User: How can an antibody grip a site where exposed leucines lie among charged and polar side chains, so that it must cover nonpolar surface while satisfying the groups around it? The target is a helix-turn-helix type 11 domain-containing protein from Aquimarina, possibly just one domain of it.

Target: MDCMIKHIKIIERMDQLIRLQATGAPEKFAKRLEISRTKLYRMIKLMRAFNAPIEYDIAIQSYVYTEAVGFSFGFYIRR

Starting antibody Fv: VH: QVELVQSGAEVKKPGESLKISCKGSGYTFTRYFLGWVRQAPGKGLEWMGIIDFDYNVARYSPSFQGQVTISADKSISTAYLQWSSLKASDTAMYYCARGLRRDSDSVFAYWGQGTLVTVSS VL: DIALTQPASVSGSPGQSITISCTGTSSNSGAGDSVSWYQQHPGKAPKLMIYEVSKRPSGVSNRFSGSKSGNTASLTISGLQAEDEADYYCSSPEKGKILVVFGGGTKLTVL

Predicted structure:
Amino acid sequence: MDCMIKHIKIIERMDQLIRLQATGAPEKFAKRLEISRTKLYRMIKLMRAFNAPIEYDIAIQSYVYTEAVGFSFGFYIRR
Amino acid sequence: QVELVQSGAEVKKPGESLKISCKGSGYTFTRYFLGWVRQAPGKGLEWMGIIDFDYNVARYSPSFQGQVTISADKSISTAYLQWSSLKASDTAMYYCARGLRRDSDSVFAYWGQGTLVTVSS
Amino acid sequence: DIALTQPASVSGSPGQSITISCTGTSSNSGAGDSVSWYQQHPGKAPKLMIYEVSKRPSGVSNRFSGSKSGNTASLTISGLQAEDEADYYCSSPEKGKILVVFGGGTKLTVL
């Protein structure tokens, strides 16, 4: 479960930066996340497998969402 | 209880600098986006920009890009809105607002009380 | 840039239902699943009433409902009460940009 929690936290941080169009190029993005570029590409692939519409925008040097998406993990108190 | 408390009203002259604050409590501040919204007297709401506390990354409406600085100090759960040189047209009420959920970058459920900034000769 | 057009004012009597419209001028305004509505009483901060077109946050009365048809979102207030007298703003993000747009606001008067 430690591995799953780590992956979820990485995805949450990736989501934050992708939403703000502030990831930088893949090397910079991986450095910010404190992971390897190889792991970054695996995490992008994983997010796409969950239907995240991620593309890399060369003009602004950032991964972006091409459609409006939400990402949430966990339990919430129903009110 | 989620609460956003803003710094007090300001009366300034054109050309002066200003930094107003928004302190969050009752939630994990680094897991939510925080936005700034302007409302000129008698006018509507204008989105100014948004910040991510974890990486201290801000993004701005084109209308405010280069006009203000949005920043944060996550160690004290506080966001800032800052002008280097105020103009009379900066006279407005300024709100900070937190997203509804962790991924909410455009839906703001929790609002500060507002900071009135008055800029006049 | 997108614009969200709202009527400047609407009015109704206590007990009536009223509807406030929010019409977008581009492909991602008012027409998407991201429309929110805010209520603002004089001198107070805005309050989120509706998000994602039709969802209510906890604590918001079911008298408030939201819907969308084409490029027009609507906020409906049933069983109108004096306390509903306020300004109402729709908002939507602009597709593909880090930009949130508010409508110009609608003043609701309860007669």

Model: It needs nonpolar contacts and polar partners side by side. In the starting model, H:F33, H:V57 and L:I98 gather around the target's helical L20, while H:R31, H:R102 and H:D54 pair with charges on the same helix. H: and L: mark the antibody's heavy and light chains, target residues have no prefix, and numbering is sequential along each chain. All structures and binding effects here are computed, with none tested by experiment. Each design is compared with the reference, the best design so far.

User: What does H:D103L do?

Model: It is predicted to be strongly deleterious. This CDR-H3 aspartate rests against loop residues G70 and F71 and hydrogen-bonds to the F71 backbone. A leucine side chain cannot make that bond, which may be why the design has no reliable binding pose.

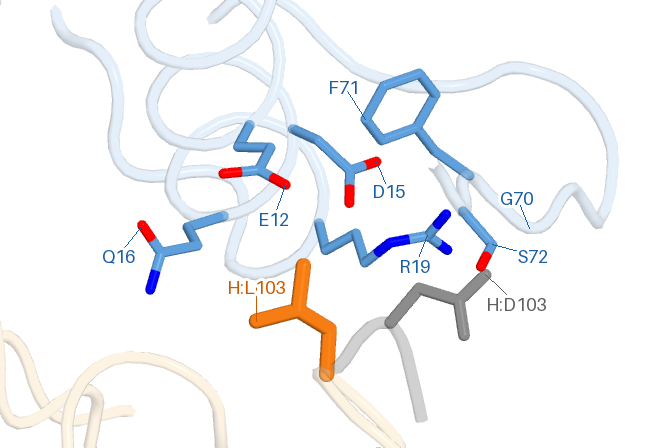
H:D103L near G70 and F71, with the old side chain gray, the new one orange and target residues blue. Dashes in these pictures mark polar contacts in a single prediction; the text follows the consensus of the predictions, so the two can differ.

User: And L:I98Q, in CDR-L3?

Model: This design is far inferior by the score. Isoleucine lies against L20 and Q21, whereas with glutamine the complex cannot be placed with confidence. A polar amide is probably a poor cover for L20.

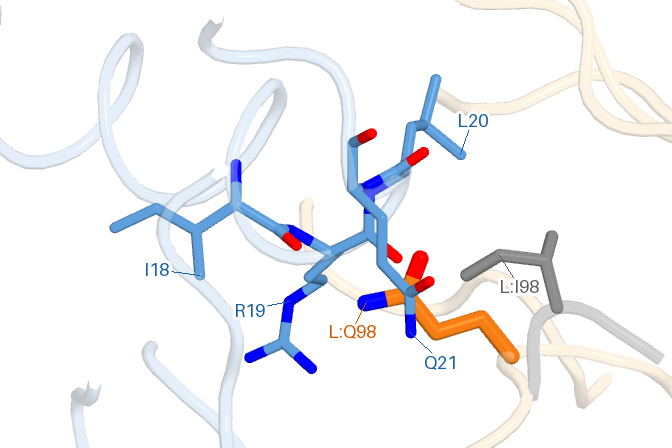
L:I98Q beside L20 and Q21, overlaid on the reference pose.

User: What about H:Y55F?

Model: The predicted effect is large and positive, and this design becomes the reference. The CDR-H2 tyrosine contacts R13 and L17; phenylalanine keeps both and adds R32. Removing the hydroxyl may let the ring settle between the leucine and the arginines' hydrocarbon stems. The gain comes despite lost packing of H:D52 against Q16 and H:R102 against F71.

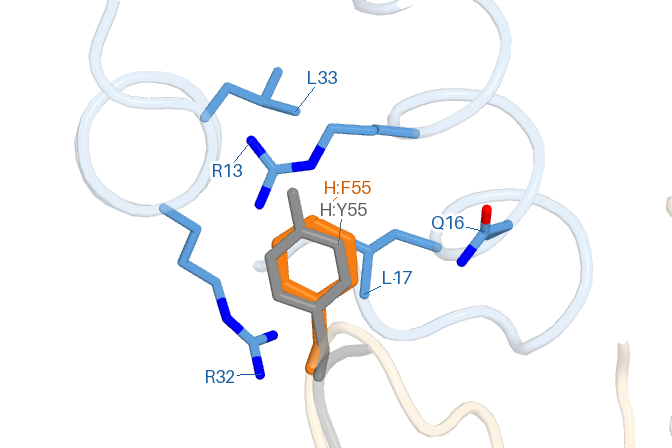
H:Y55F among R13, L17 and R32.

User: How does H:D52L compare?

Model: It is predicted to be neutral and is not kept. This CDR-H2 position trades a hydrogen bond to Q16 for packing against Q16 and L20. Meanwhile, H:R31 and H:R102 gain backbone bonds to Q16, and H:R102 shifts its salt bridge from D15 to E12 while releasing the E12 and F71 backbones. The changes may cancel.

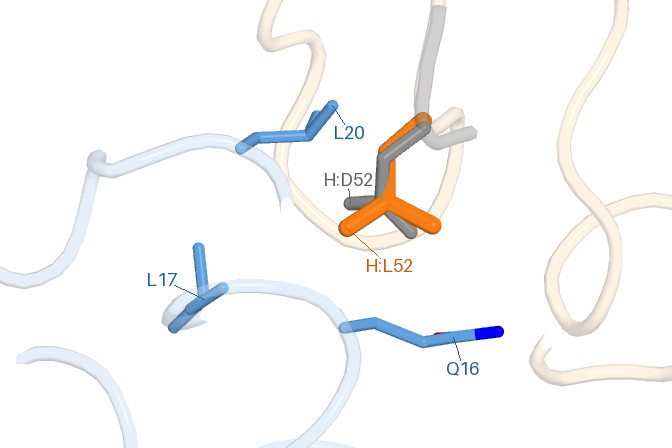
H:D52L with Q16, L17 and L20.

User: What happens with H:D103V?

Model: It is expected to hurt badly. Valine touches Q16 instead of G70 and F71, and the bond to the loop backbone disappears. A new H:D52 contact with L20 and an H:R102 salt bridge to E12 apparently cannot compensate.

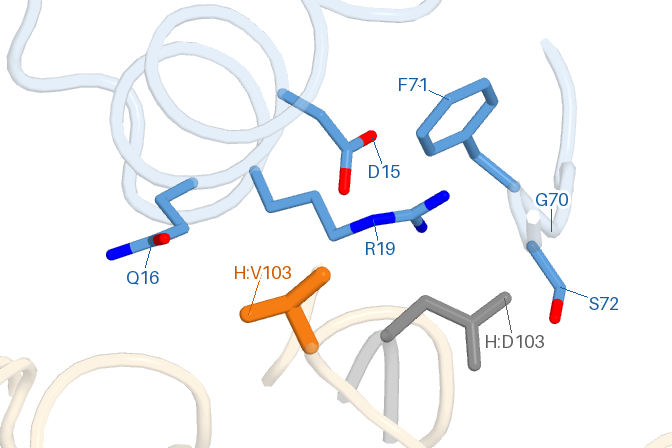
H:D103V with Q16, G70 and F71.

User: And H:D103I?

Model: The predicted effect is strongly negative. No dependable pose emerges, so the new contacts are unknown, but isoleucine also lacks a side-chain partner for the F71 backbone.

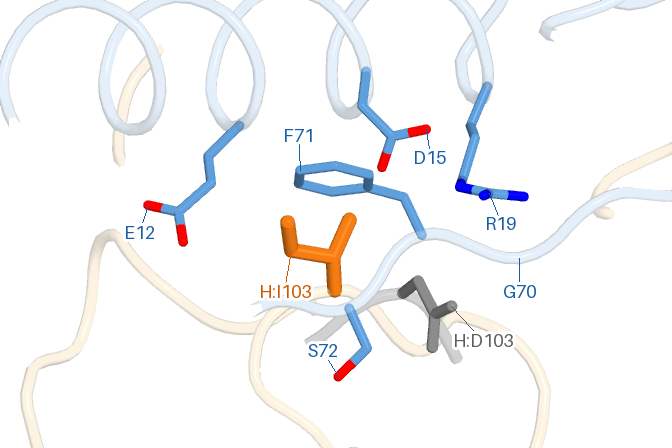
H:D103I near R19, G70 and F71.

User: What about an aromatic ring, H:D103F?

Model: By the score, it is far inferior. Phenylalanine meets Q16 in place of the loop, and although polar contacts form elsewhere, H:V57 leaves L20. The shared loss of aspartate suggests that nonpolar packing cannot replace its hydrogen bond.

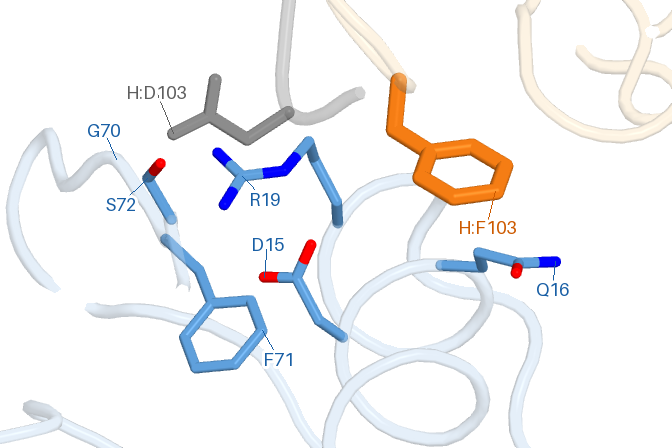
H:D103F with Q16, G70 and F71.

User: What does H:V57E do in CDR-H2?

Model: It is predicted to be highly deleterious. Valine sits against L20, and glutamate leaves the binding pose uncertain. Burying a carboxylate beside leucine would plausibly be costly.

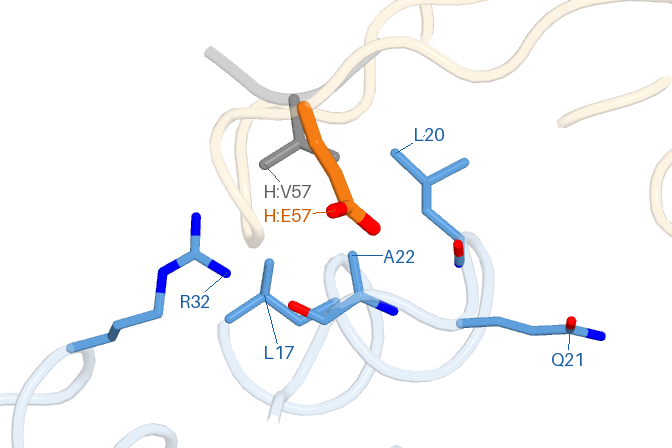
H:V57E near L17 and L20, overlaid on the reference pose.

User: And the uncharged H:V57Q?

Model: This too is expected to hurt greatly. Again, no trustworthy pose shows what replaces the L20 contact. Charge alone cannot explain both substitutions, so length or polarity is the likelier problem.

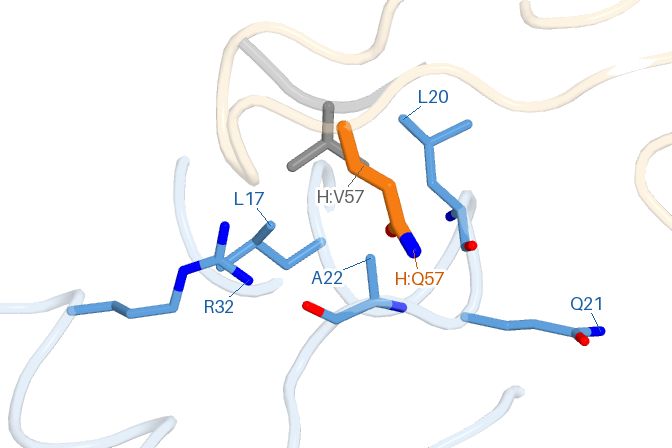
H:V57Q near L17 and L20, superimposed on the reference pose.

User: How does H:D54F fare?

Model: Its predicted effect is large and negative. The substitution removes a CDR-H2 salt bridge to R13, but without a credible pose, the loss of charge cannot be separated from trouble fitting this ring.

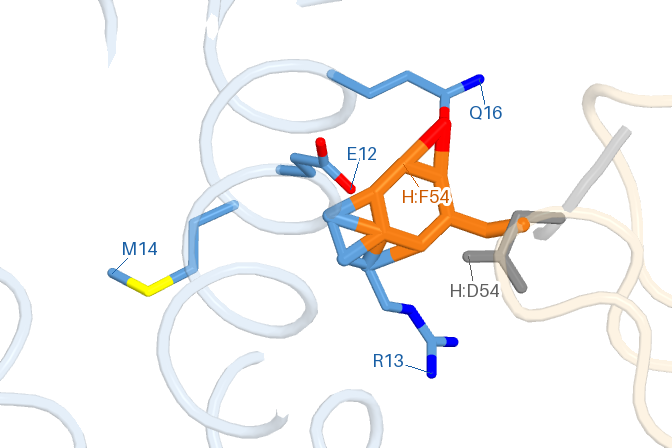
H:D54F near R13 and Q16.

User: What about L:I98V?

Model: It is superior by the score and joins H:Y55F in the reference. Valine keeps the L20 and Q21 contacts, and the L:G96 backbone regains a hydrogen bond to Q21 seen at the start, although H:V57 loses contact with L20. A smaller side chain that remains nonpolar may let CDR-L3 sit more comfortably.

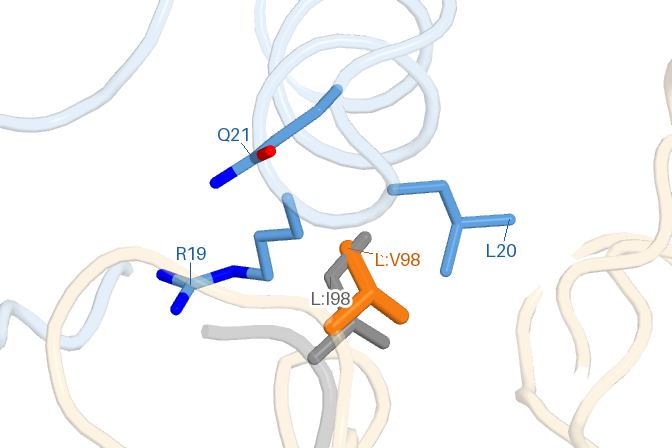
L:I98V beside R19, L20 and Q21.

User: What does H:D52S change?

Model: The predicted effect is negligible, so aspartate stays. Serine preserves the hydrogen bond to Q16, suggesting that charge is unnecessary here. Among other shifts, H:R102 swaps its D15 salt bridge for one with E12, and its bond to the F71 backbone for one to that of F73.

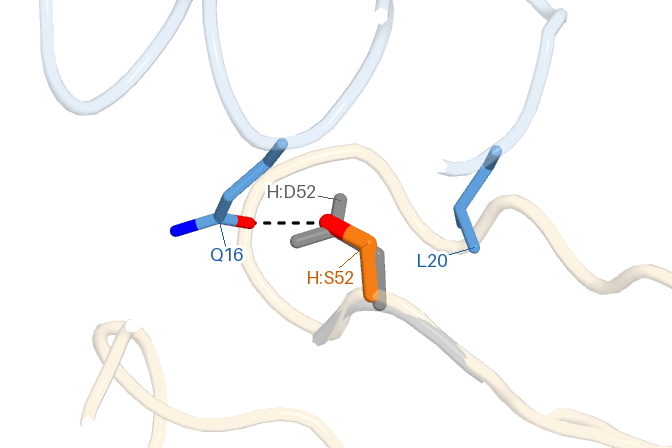
H:D52S with Q16 and L20.

User: And H:T30N, in CDR-H1?

Model: It is about level by the score, leaving the reference unchanged. Both residues only graze Q16, and an added hydrogen bond from H:D54 to Q16 brings no evident benefit.

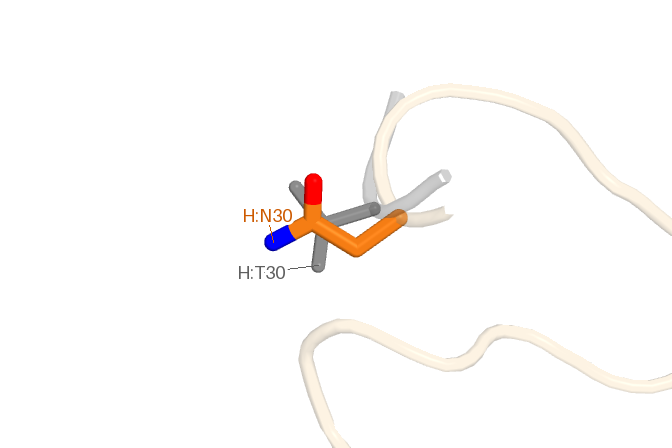
H:T30N, with no target residue close enough to draw.

User: What about L:S34T?

Model: It is expected neither to help nor to hurt, and serine is retained. This CDR-L1 serine has no consistent target contact, and threonine merely brushes A68, probably too lightly to matter.

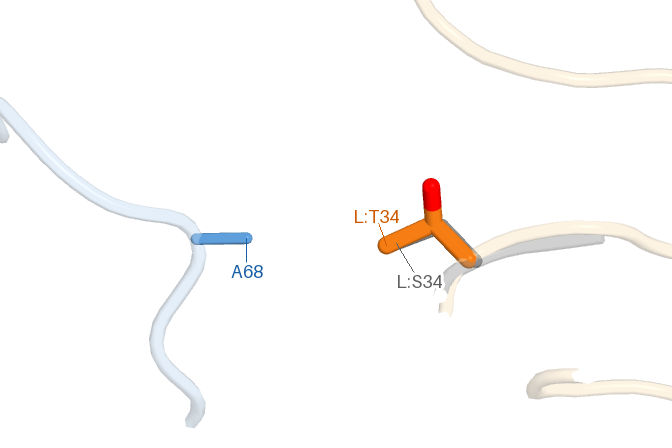
L:S34T near A68.

User: How does H:D105N compare?

Model: This substitution is predicted to be neutral and is not carried forward. Either CDR-H3 side chain scarcely reaches R19, so the charge seems to contribute little. H:D54 again gains a bond to Q16.

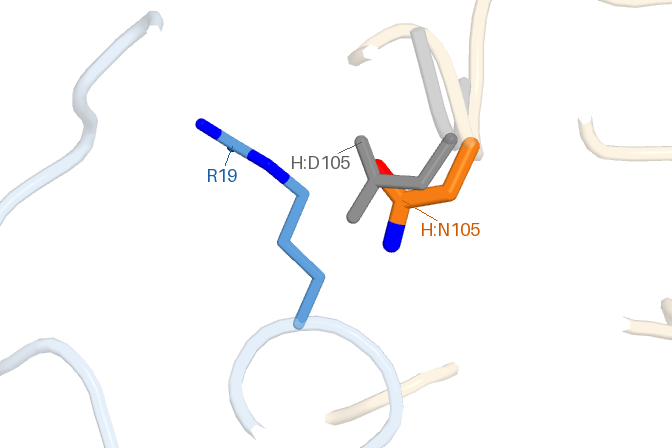
H:D105N near R19.

User: What happens with H:D54W?

Model: The predicted effect is about nil, and the reference stands. Tryptophan replaces the salt bridge by lying against R13, and its broad ring may compensate through contact with the arginine. Thus neither lost charge nor bulk alone explains the H:D54F result, and the contacts leave the difference unresolved.

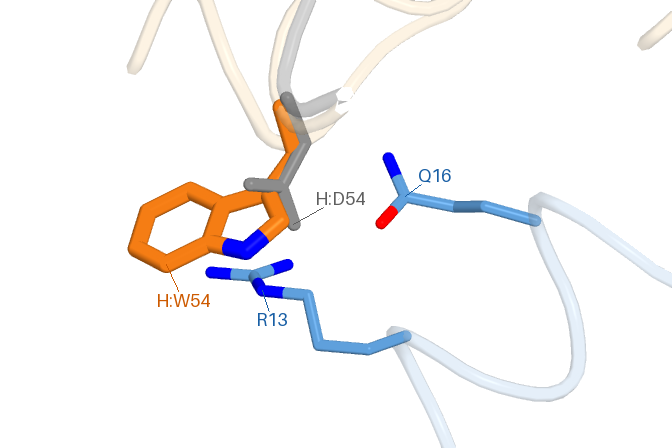
H:D54W with R13 and Q16.

User: And H:F53P?

Model: It is predicted to be beneficial and enters the reference. Neither residue makes a sustained target contact, and the only new feature is framework H:K74 approaching the like-charged R13, so contacts do not explain the gain. Proline might favor a useful CDR-H2 shape, but that is conjecture.

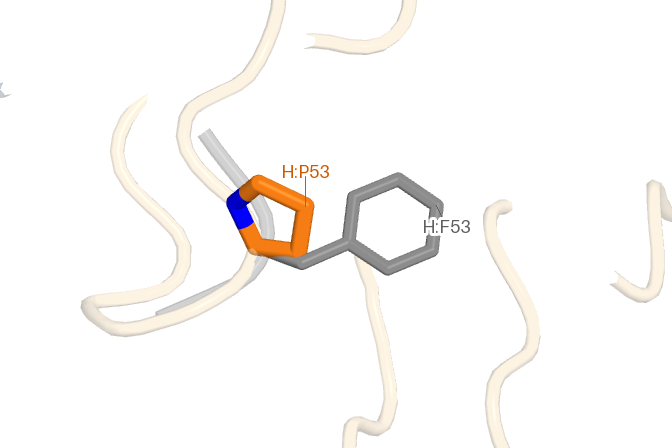
H:F53P, with no target residue near enough to show.

User: Which design is best overall?

Model: The one combining H:Y55F, L:I98V and H:F53P. It is far superior to the start by the score, and its interface is predicted with confidence.

Its sequence: VH: QVELVQSGAEVKKPGESLKISCKGSGYTFTRYFLGWVRQAPGKGLEWMGIIDPDFNVARYSPSFQGQVTISADKSISTAYLQWSSLKASDTAMYYCARGLRRDSDSVFAYWGQGTLVTVSS VL: DIALTQPASVSGSPGQSITISCTGTSSNSGAGDSVSWYQQHPGKAPKLMIYEVSKRPSGVSNRFSGSKSGNTASLTISGLQAEDEADYYCSSPEKGKVLVVFGGGTKLTVL

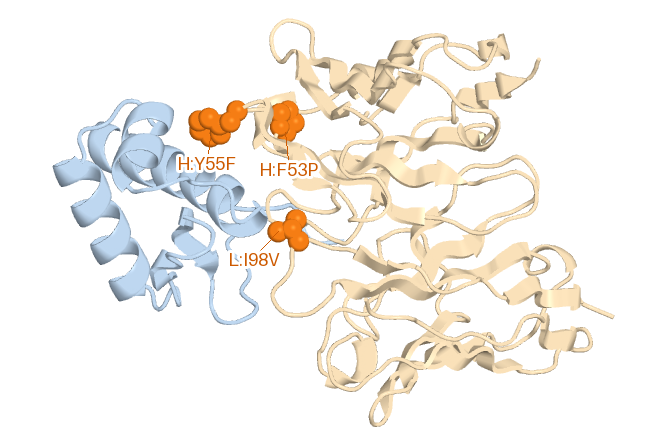
The whole final complex, with the target pale blue, the binder pale orange and side chains that differ from the start as orange spheres.

User: What does this target want from a binder?

Model: The predictions favor nonpolar cover for L17 and L20: phenylalanine at H:55 and compact valines at H:57 and L:98, alongside H:F33. They also favor aspartate at H:103, bonded to the F71 backbone, and proline at H:53, away from direct contact.

Around that center, H:R31 pairs with E12, H:R102 pairs with D15, and H:R59 bonds to the L20 and Q21 backbones. Like H:F33, these arginines are never substituted, so their importance rests on modeled contacts alone. There is more latitude at H:52, which accepts serine or leucine, and H:54 accepts aspartate or tryptophan opposite R13. Conservative changes at the rim make little difference.

The predictions argue against hydrophobic replacements at H:103, long polar side chains at H:57 or L:98, and phenylalanine at H:54.